The starting design was a 115-residue nanobody, modeled against a DUF7344 domain-containing protein from Haladaptatus. It sat with its CDR loops and part of its framework across a patch of short strands, loops and helix edges. All structures and outcomes here came from prediction rather than measurement, and real binding may differ.

Target sequence: MPTLDNIDTPAPSVIFSTLASSRRRLVLRQLIEHGPSLTVPTLAERIADQQSDTDQRRVFAQLHHSHLPKLEDSGIVRIEGDCVTLEEHADAIEPYLLLAERYDSMHEK

Starting nanobody: QVQLVESGGGLVQAGGSLRLSCAASGFTSSKYIMAWYRQAPGKEREWVAAIYPKDDLTKYADSVKGRFTISRDNAKNTVYLQMNSLKPEDTAVYYCYVAKGRHYWGQGTQVTVSA

Computed backbone of the complex, before any changes:
Amino acid sequence: MPTLDNIDTPAPSVIFSTLASSRRRLVLRQLIEHGPSLTVPTLAERIADQQSDTDQRRVFAQLHHSHLPKLEDSGIVRIEGDCVTLEEHADAIEPYLLLAERYDSMHEK
Amino acid sequence: QVQLVESGGGLVQAGGSLRLSCAASGFTSSKYIMAWYRQAPGKEREWVAAIYPKDDLTKYADSVKGRFTISRDNAKNTVYLQMNSLKPEDTAVYYCYVAKGRHYWGQGTQVTVSA
């Protein structure tokens, strides 16, 4: 019996865990808008600029030790050296990302 | 040795079409995400289009959706960018790109779109 390949679409729990962090949502938006590949230093610079956080070294460390490993474990990005590349099935996350971004703007006052 | 060689650029009138080619050597391009980026004078390099290994999934920057088509000929190890309905703002040097352990770029091909 042929088996449908469900690994092409991340499980809902993986999607929600991935999107729980505003930093990970910003990484994904950067890769969607400017990707499919960006370097970790570029991501750190852009995220620090967007969140008015001028300490790019702290953002770089947070990405390197926490957020990027989690994104890679979810299968949404691939990391090789300092290259972060959006994987092919990442399309599945974009509607959820958009919803999360809209929800954030509704509650930011 | 990874090498990317772009060709097909030139001068074209607004509304016209061009087809860019990126001949890849030193690796099997169908196993990697291949992309086109472009850079206009005085501006940052920007992503244009990408083609993915599995099922040749394609993705485009909003500014080119519906006008540009990326494709791949695996027998020739070559990636193409068909550019239709060209506008003056598409004027740039176009670069072929692959991430394979690090960034690899071609030398670029100039596209100039006159009003």

Numbering runs sequentially along each chain, without an antibody scheme. The binder's Ile33, Trp47 and Ala50 gathered around the target's Pro36, while its Tyr37 and Tyr97 met the target's Ser37. In CDR2, Tyr52 hydrogen-bonded to the backbone of target Leu86, Lys54 and Leu57 lay against target Glu88, and Lys59 formed a salt bridge with target Asp91. CDR3 reached the target's Thr39, Glu80 and Cys83, and framework Glu44 paired with target Arg46.

Each candidate carried substitutions in the binder and was compared with the parent, meaning the best design up to that point.

## Candidate 1: A50D and A99V

For A50D with A99V, predicted binding was far lower. In the parent, Ala50 rested on the target's Pro36, and Ala99 grazed its Ser37, Glu80 and Thr85. The candidate had no reliable pose, so its contacts could not be read. Burying a carboxylate against proline would plausibly be costly, but the branched valine may also have contributed.

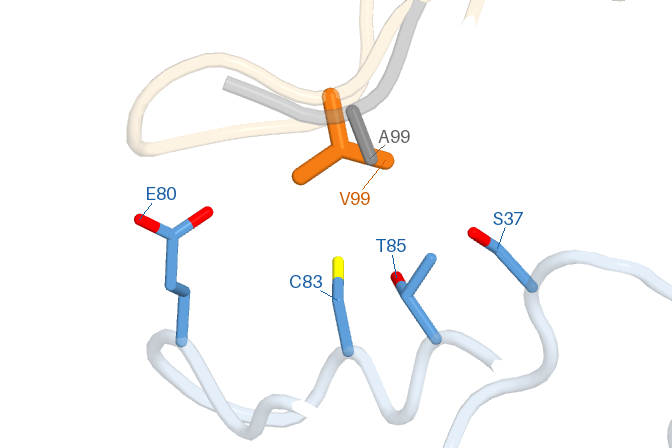
A99V overlaid on the parent's pose near target Ser37, Glu80, Cys83 and Thr85, with the old side chain gray, the new one orange and target residues blue. Throughout, dashed lines are the polar contacts of just the one model drawn; only those that persist from model to model count as bonds in the text.

## Candidate 2: Y52W and L57Y

Per the model, Y52W with L57Y probably impaired recognition of the target. Tyr52 had bonded to the target's Leu86 backbone and lain along its Glu87 and Glu88, with Leu57 also touching Glu88. No dependable pose emerged. Tryptophan is larger than tyrosine and lacks its hydroxyl, a possible cause, though this pair alone could not separate the two effects.

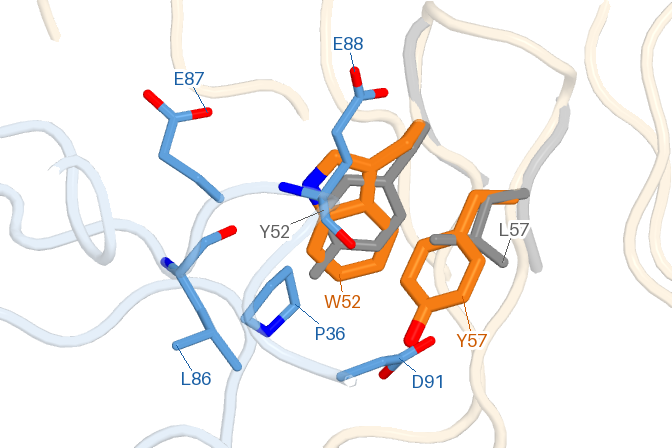
Y52W and L57Y overlaid on the parent's pose near target Leu86, Glu88 and Asp91.

## Candidate 3: I33F

With I33F, the complex was expected to form less readily. Ile33 in CDR1 had pressed against the target's Pro36, and the phenylalanine version could not be placed with confidence. Both side chains are hydrophobic, which suggested a problem of size or shape.

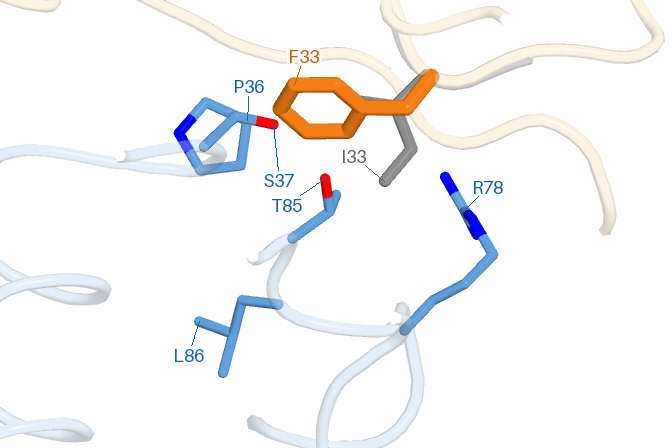
I33F overlaid on the parent's pose near target Pro36, Arg78 and Thr85.

## Candidate 4: K59Y and Y97R

When K59Y and Y97R were modeled together, the complex was greatly destabilized. The pair removed the positive charge that met the target's Asp91 and swapped the ring lying on its Ser37 for a flexible, charged chain. The pose became uncertain, and either change could have been responsible.

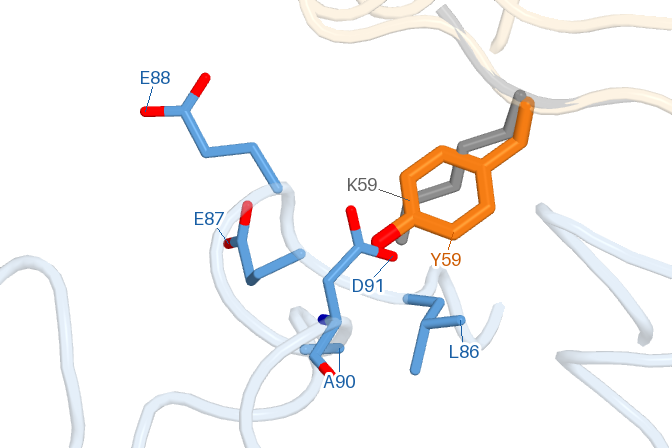
K59Y overlaid on the parent's pose near target Glu88, Ala90 and Asp91.

## Candidate 5: Y52I and R102Q

For Y52I with R102Q, computed binding fell sharply, and no trustworthy pose remained. Arg102 had only brushed the target's Cys83, whereas Tyr52 had both packed against the target and bonded to its Leu86 backbone. Isoleucine has neither a ring nor a hydroxyl, making it the likelier cause, although it was not tested alone.

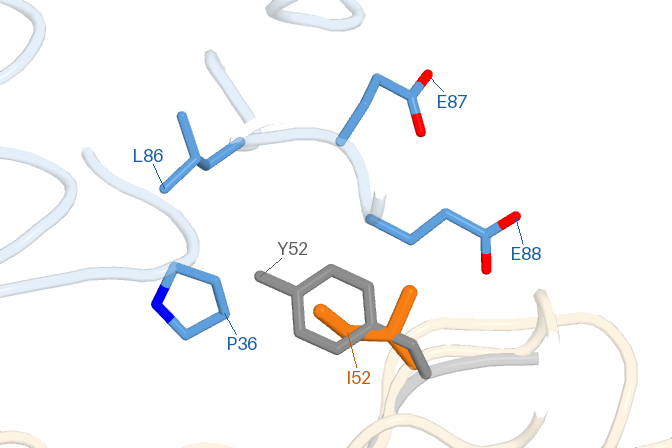
Y52I overlaid on the parent's pose near target Pro36, Leu86, Glu87 and Glu88.

## Candidate 6: A50S

According to the model, A50S probably weakened recognition of the target. The methyl group of Ala50 had touched the target's Pro36, and with serine the placement was unreliable. A proline ring offers a hydroxyl no hydrogen-bond partner, so even this small polar addition may have been hard to bury.

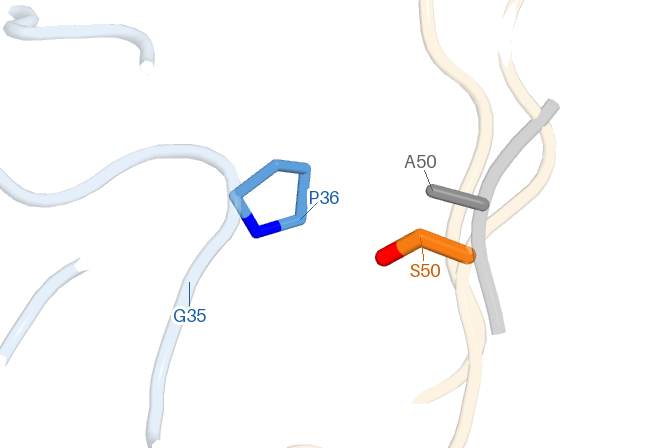
A50S beside target Gly35 and Pro36.

## Candidate 7: A99K and G101L

With A99K and G101L, the complex was predicted to form far less readily. Ala99 had sat lightly against the target, and the backbone of Gly101 had bonded to target Glu80. The candidate found no convincing pose. Both substitutions added bulk to CDR3, and replacing glycine also restricts backbone shape, so crowding or a distorted loop were possible explanations.

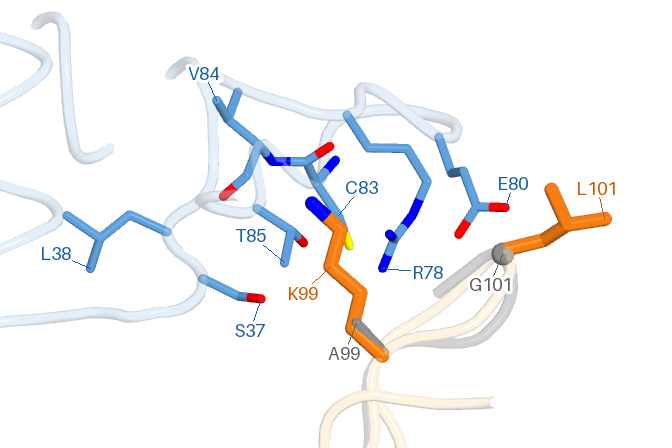
A99K and G101L overlaid on the parent's pose near target Ser37, Glu80, Cys83 and Thr85.

## Candidate 8: Y52T

When Y52T was modeled, the complex was strongly destabilized and its pose was left in doubt. This candidate isolated position 52. Threonine kept a hydroxyl, but on a side chain probably too short to reach the target's Leu86 backbone or cover its Glu87 and Glu88 as tyrosine had.

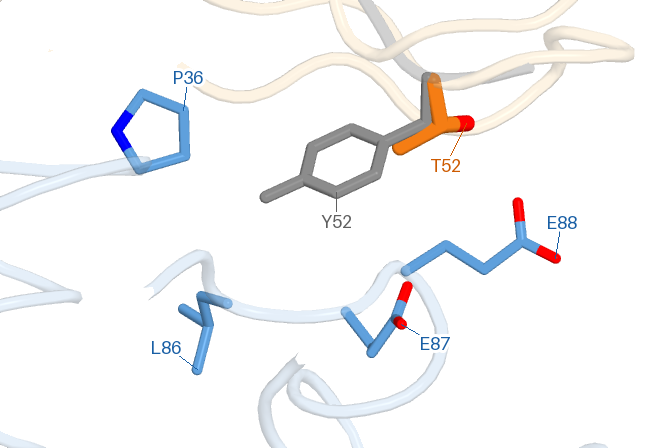
Y52T overlaid on the parent's pose near target Pro36, Leu86, Glu87 and Glu88.

## Candidate 9: Y52I and K54H

For Y52I with K54H, predicted binding was much lower, again without a credible pose. Lys54 had leaned on the target's Glu88 and bonded to it through its own backbone. Histidine could in principle keep that bond but would largely lose the positive charge. Its effect remained unresolved, since every candidate lacking Tyr52 had fared poorly.

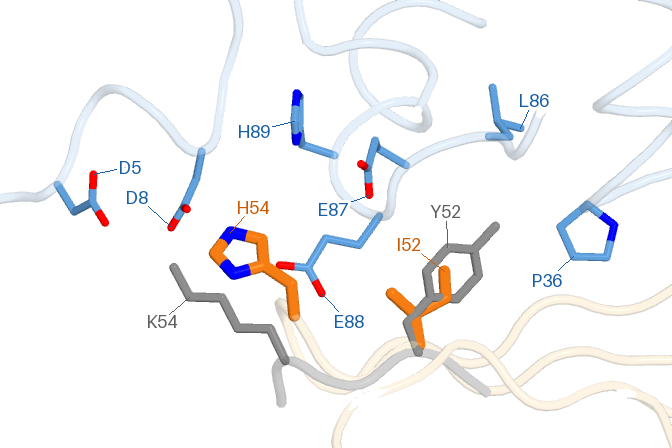
Y52I and K54H overlaid on the parent's pose near target Leu86, Glu87, Glu88 and His89.

## Candidate 10: A35Y

Per the model, A35Y probably impaired recognition severely. Ala35 had made only glancing contact with the target's Pro36, and the tyrosine version gave no settled pose. A light contact need not mean spare room: the ring may have collided with the target or with neighboring binder residues.

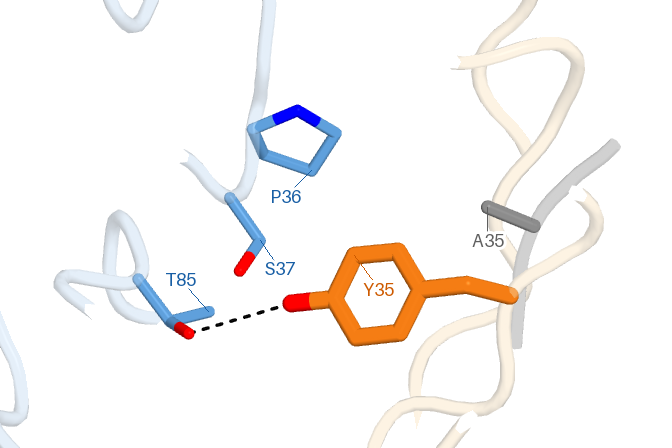
A35Y beside target Pro36, Ser37 and Thr85.

## Candidate 11: A50V

With A50V, the complex was expected to form less readily, and its geometry was uncertain. Valine kept the nonpolar character that Ala50 had presented to the target's Pro36 but added branching. Taken with the aspartate and serine candidates, this suggested a spot with little room for anything beyond a methyl group.

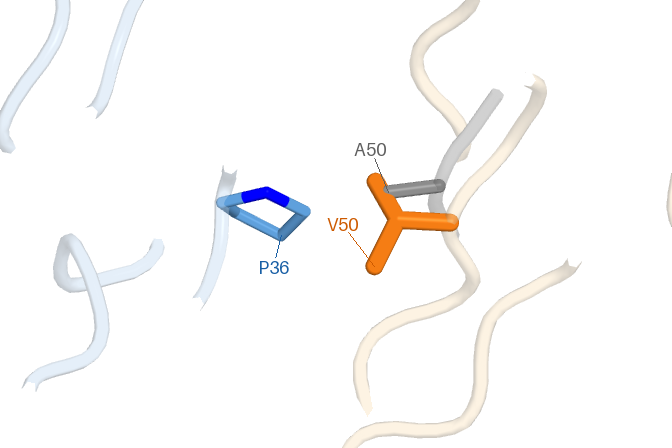
A50V beside target Pro36.

## Candidate 12: S29F and I33V

When S29F and I33V were modeled together, the complex was stabilized, and this candidate became the parent. Position 29 made no consistent target contact before or after. Where Ile33 had packed on the target's Pro36, the smaller Val33 only skimmed Pro36, Arg78 and Thr85.

Elsewhere, the binder's Tyr52 gained contact with target Pro36, and its Ala99 with target Cys83. The salt bridge from binder Glu44 disappeared, as did the packing of Lys54 on target Glu88. Trimming position 33 may have let the binder settle differently, consistent with the setback from phenylalanine there, but an indirect effect of Phe29 could not be excluded.

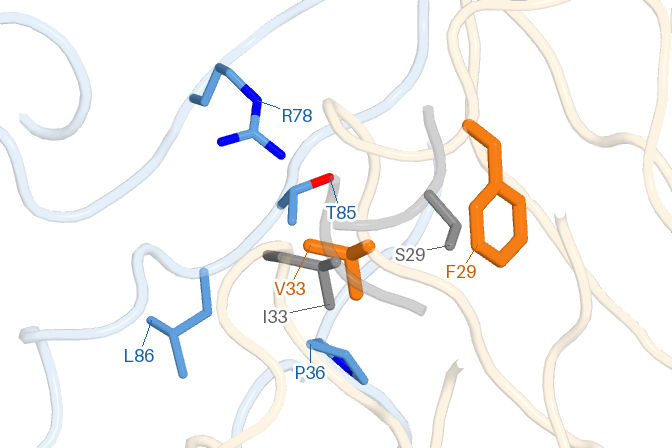
I33V and S29F, with target Pro36, Arg78, Thr85 and Leu86.

## Candidate 13: L57Y and H103Q

For L57Y with H103Q, predicted binding was higher, and both were carried forward. Leu57 had touched only the target's Glu88, whereas Tyr57 extended across Glu88, His89 and Asp91 and hydrogen-bonded to Asp91. Gln103 rested on target Thr39, as histidine had. The binder's Lys59 also gained packing on Asp91 and its Tyr97 bonded to the target's Ser37 backbone, while its Trp47 lost touch with target Glu33.

The new contacts pointed toward Tyr57, whose hydroxyl suited an acidic partner, without isolating it. L57Y had also appeared in candidate 2, suggesting that Y52W or the earlier parent accounted for that loss.

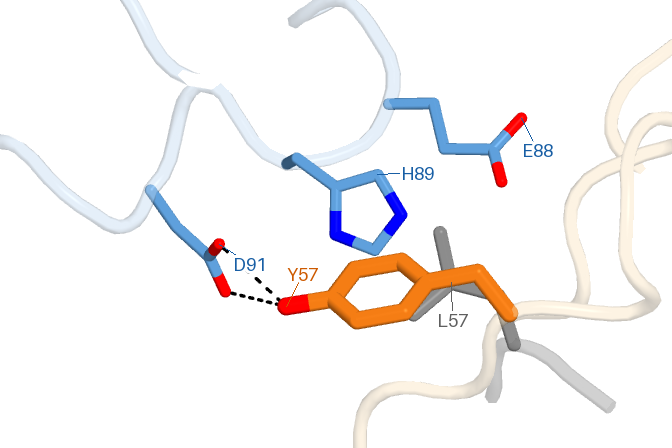
L57Y beside target Glu88, His89 and Asp91.

## Candidate 14: D55S

Per the model, D55S probably enhanced recognition of the target, and it joined the parent. Asp55 in CDR2 had held a negative charge close to the target's Glu88. Neutral Ser55 hydrogen-bonded to that same glutamate, so the gain plausibly came from turning repulsion into attraction. The binder's Trp47 regained contact with target Glu33, while Lys59 lost its packing on target Asp91 but kept the salt bridge.

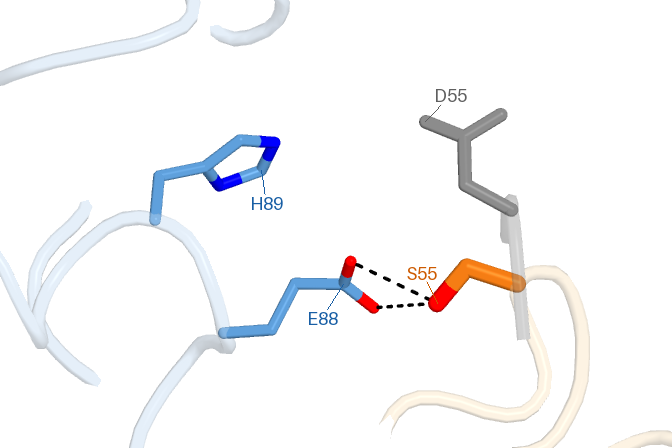
D55S beside target Glu88 and His89.

## Candidate 15: A99Y

With A99Y, the complex was predicted to form much less readily. Ala99 had nestled against the target's Ser37 and Cys83. Tyr99 looked well connected, packing on target Glu80 and Cys83 and bonding to the Glu80 and Asp82 backbones and the Asp82 side chain.

However, the binder's Tyr32 lost its bond and packing with Glu80, and its Tyr37 lost a bond to the target's His34 backbone. The large ring probably won its contacts by displacing more valuable ones, in keeping with the poor showing of the candidates carrying valine or lysine here.

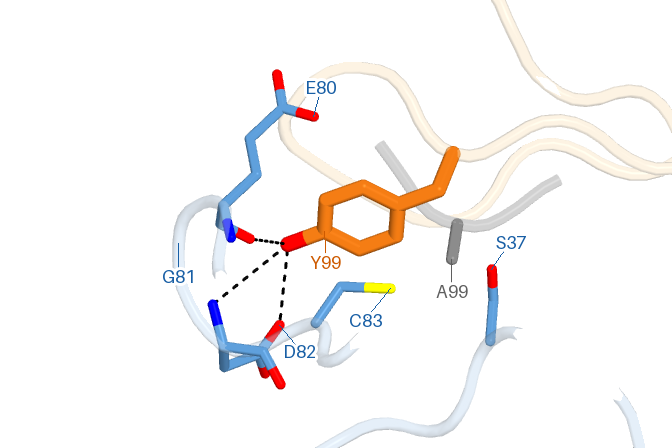
A99Y beside target Ser37, Glu80, Asp82 and Cys83.

## Candidate 16: Y57N and Q103Y

When Y57N and Q103Y were modeled together, the complex was destabilized. Asn57 touched and bonded to the target's Glu88 but no longer reached its Asp91. Tyr103 lay on target Thr39, like the glutamine before it, and the binder's Tyr32 stopped packing on target Glu80. Losing the reach to Asp91 was a reasonable explanation, though Tyr103 may have shared the blame.

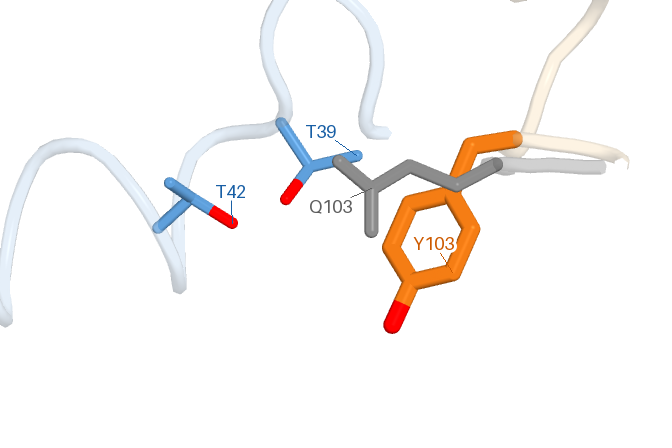
Q103Y beside target Thr39 and Thr42.

## The final design and the target's preferences

The best design was candidate 14, carrying S29F, I33V, D55S, L57Y and H103Q. It had a confidently modeled interface and far better predicted binding than the start.

Final nanobody: QVQLVESGGGLVQAGGSLRLSCAASGFTFSKYVMAWYRQAPGKEREWVAAIYPKSDYTKYADSVKGRFTISRDNAKNTVYLQMNSLKPEDTAVYYCYVAKGRQYWGQGTQVTVSA

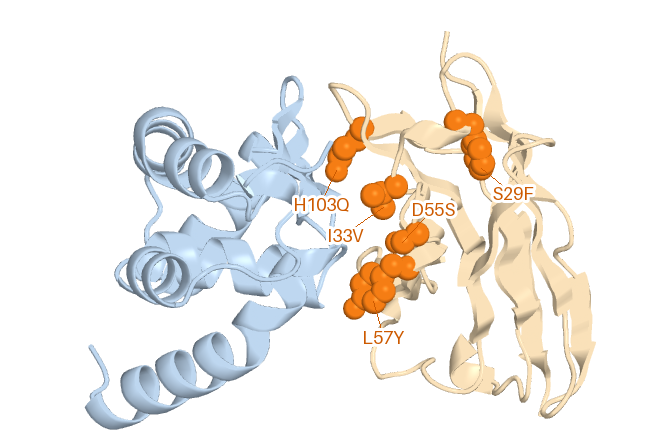
The final complex, with the target pale blue, the binder pale orange and the side chains that differ from the start as orange spheres.

Around the target's Pro36, the predictions favored a close, largely nonpolar cradle: the binder's Trp47 and Tyr52, with alanine at 35 and 50 and a modest aliphatic residue at 33. Tyrosine was preferred at 52, where it also bonded to the target's Leu86 backbone. The binder's Tyr37 and Tyr97 held the backbone at target His34 and Ser37.

At the target's acidic Glu88 and Asp91, the predictions favored hydrogen-bond donors and a positive charge, supplied by Ser55, Tyr57 and Lys59. Near its Glu80, Asp82 and Cys83, they favored a compact CDR3, with Ala99 and Gly101 leaving room for Tyr32. Position 103 touched target Thr39 with every side chain tried and showed no separable preference.

The features to avoid, by these predictions, were a negative charge beside target Glu88, replacement of the binder's Tyr52, and added bulk at its positions 33, 35, 50 and 99, even where the larger side chain made new contacts of its own.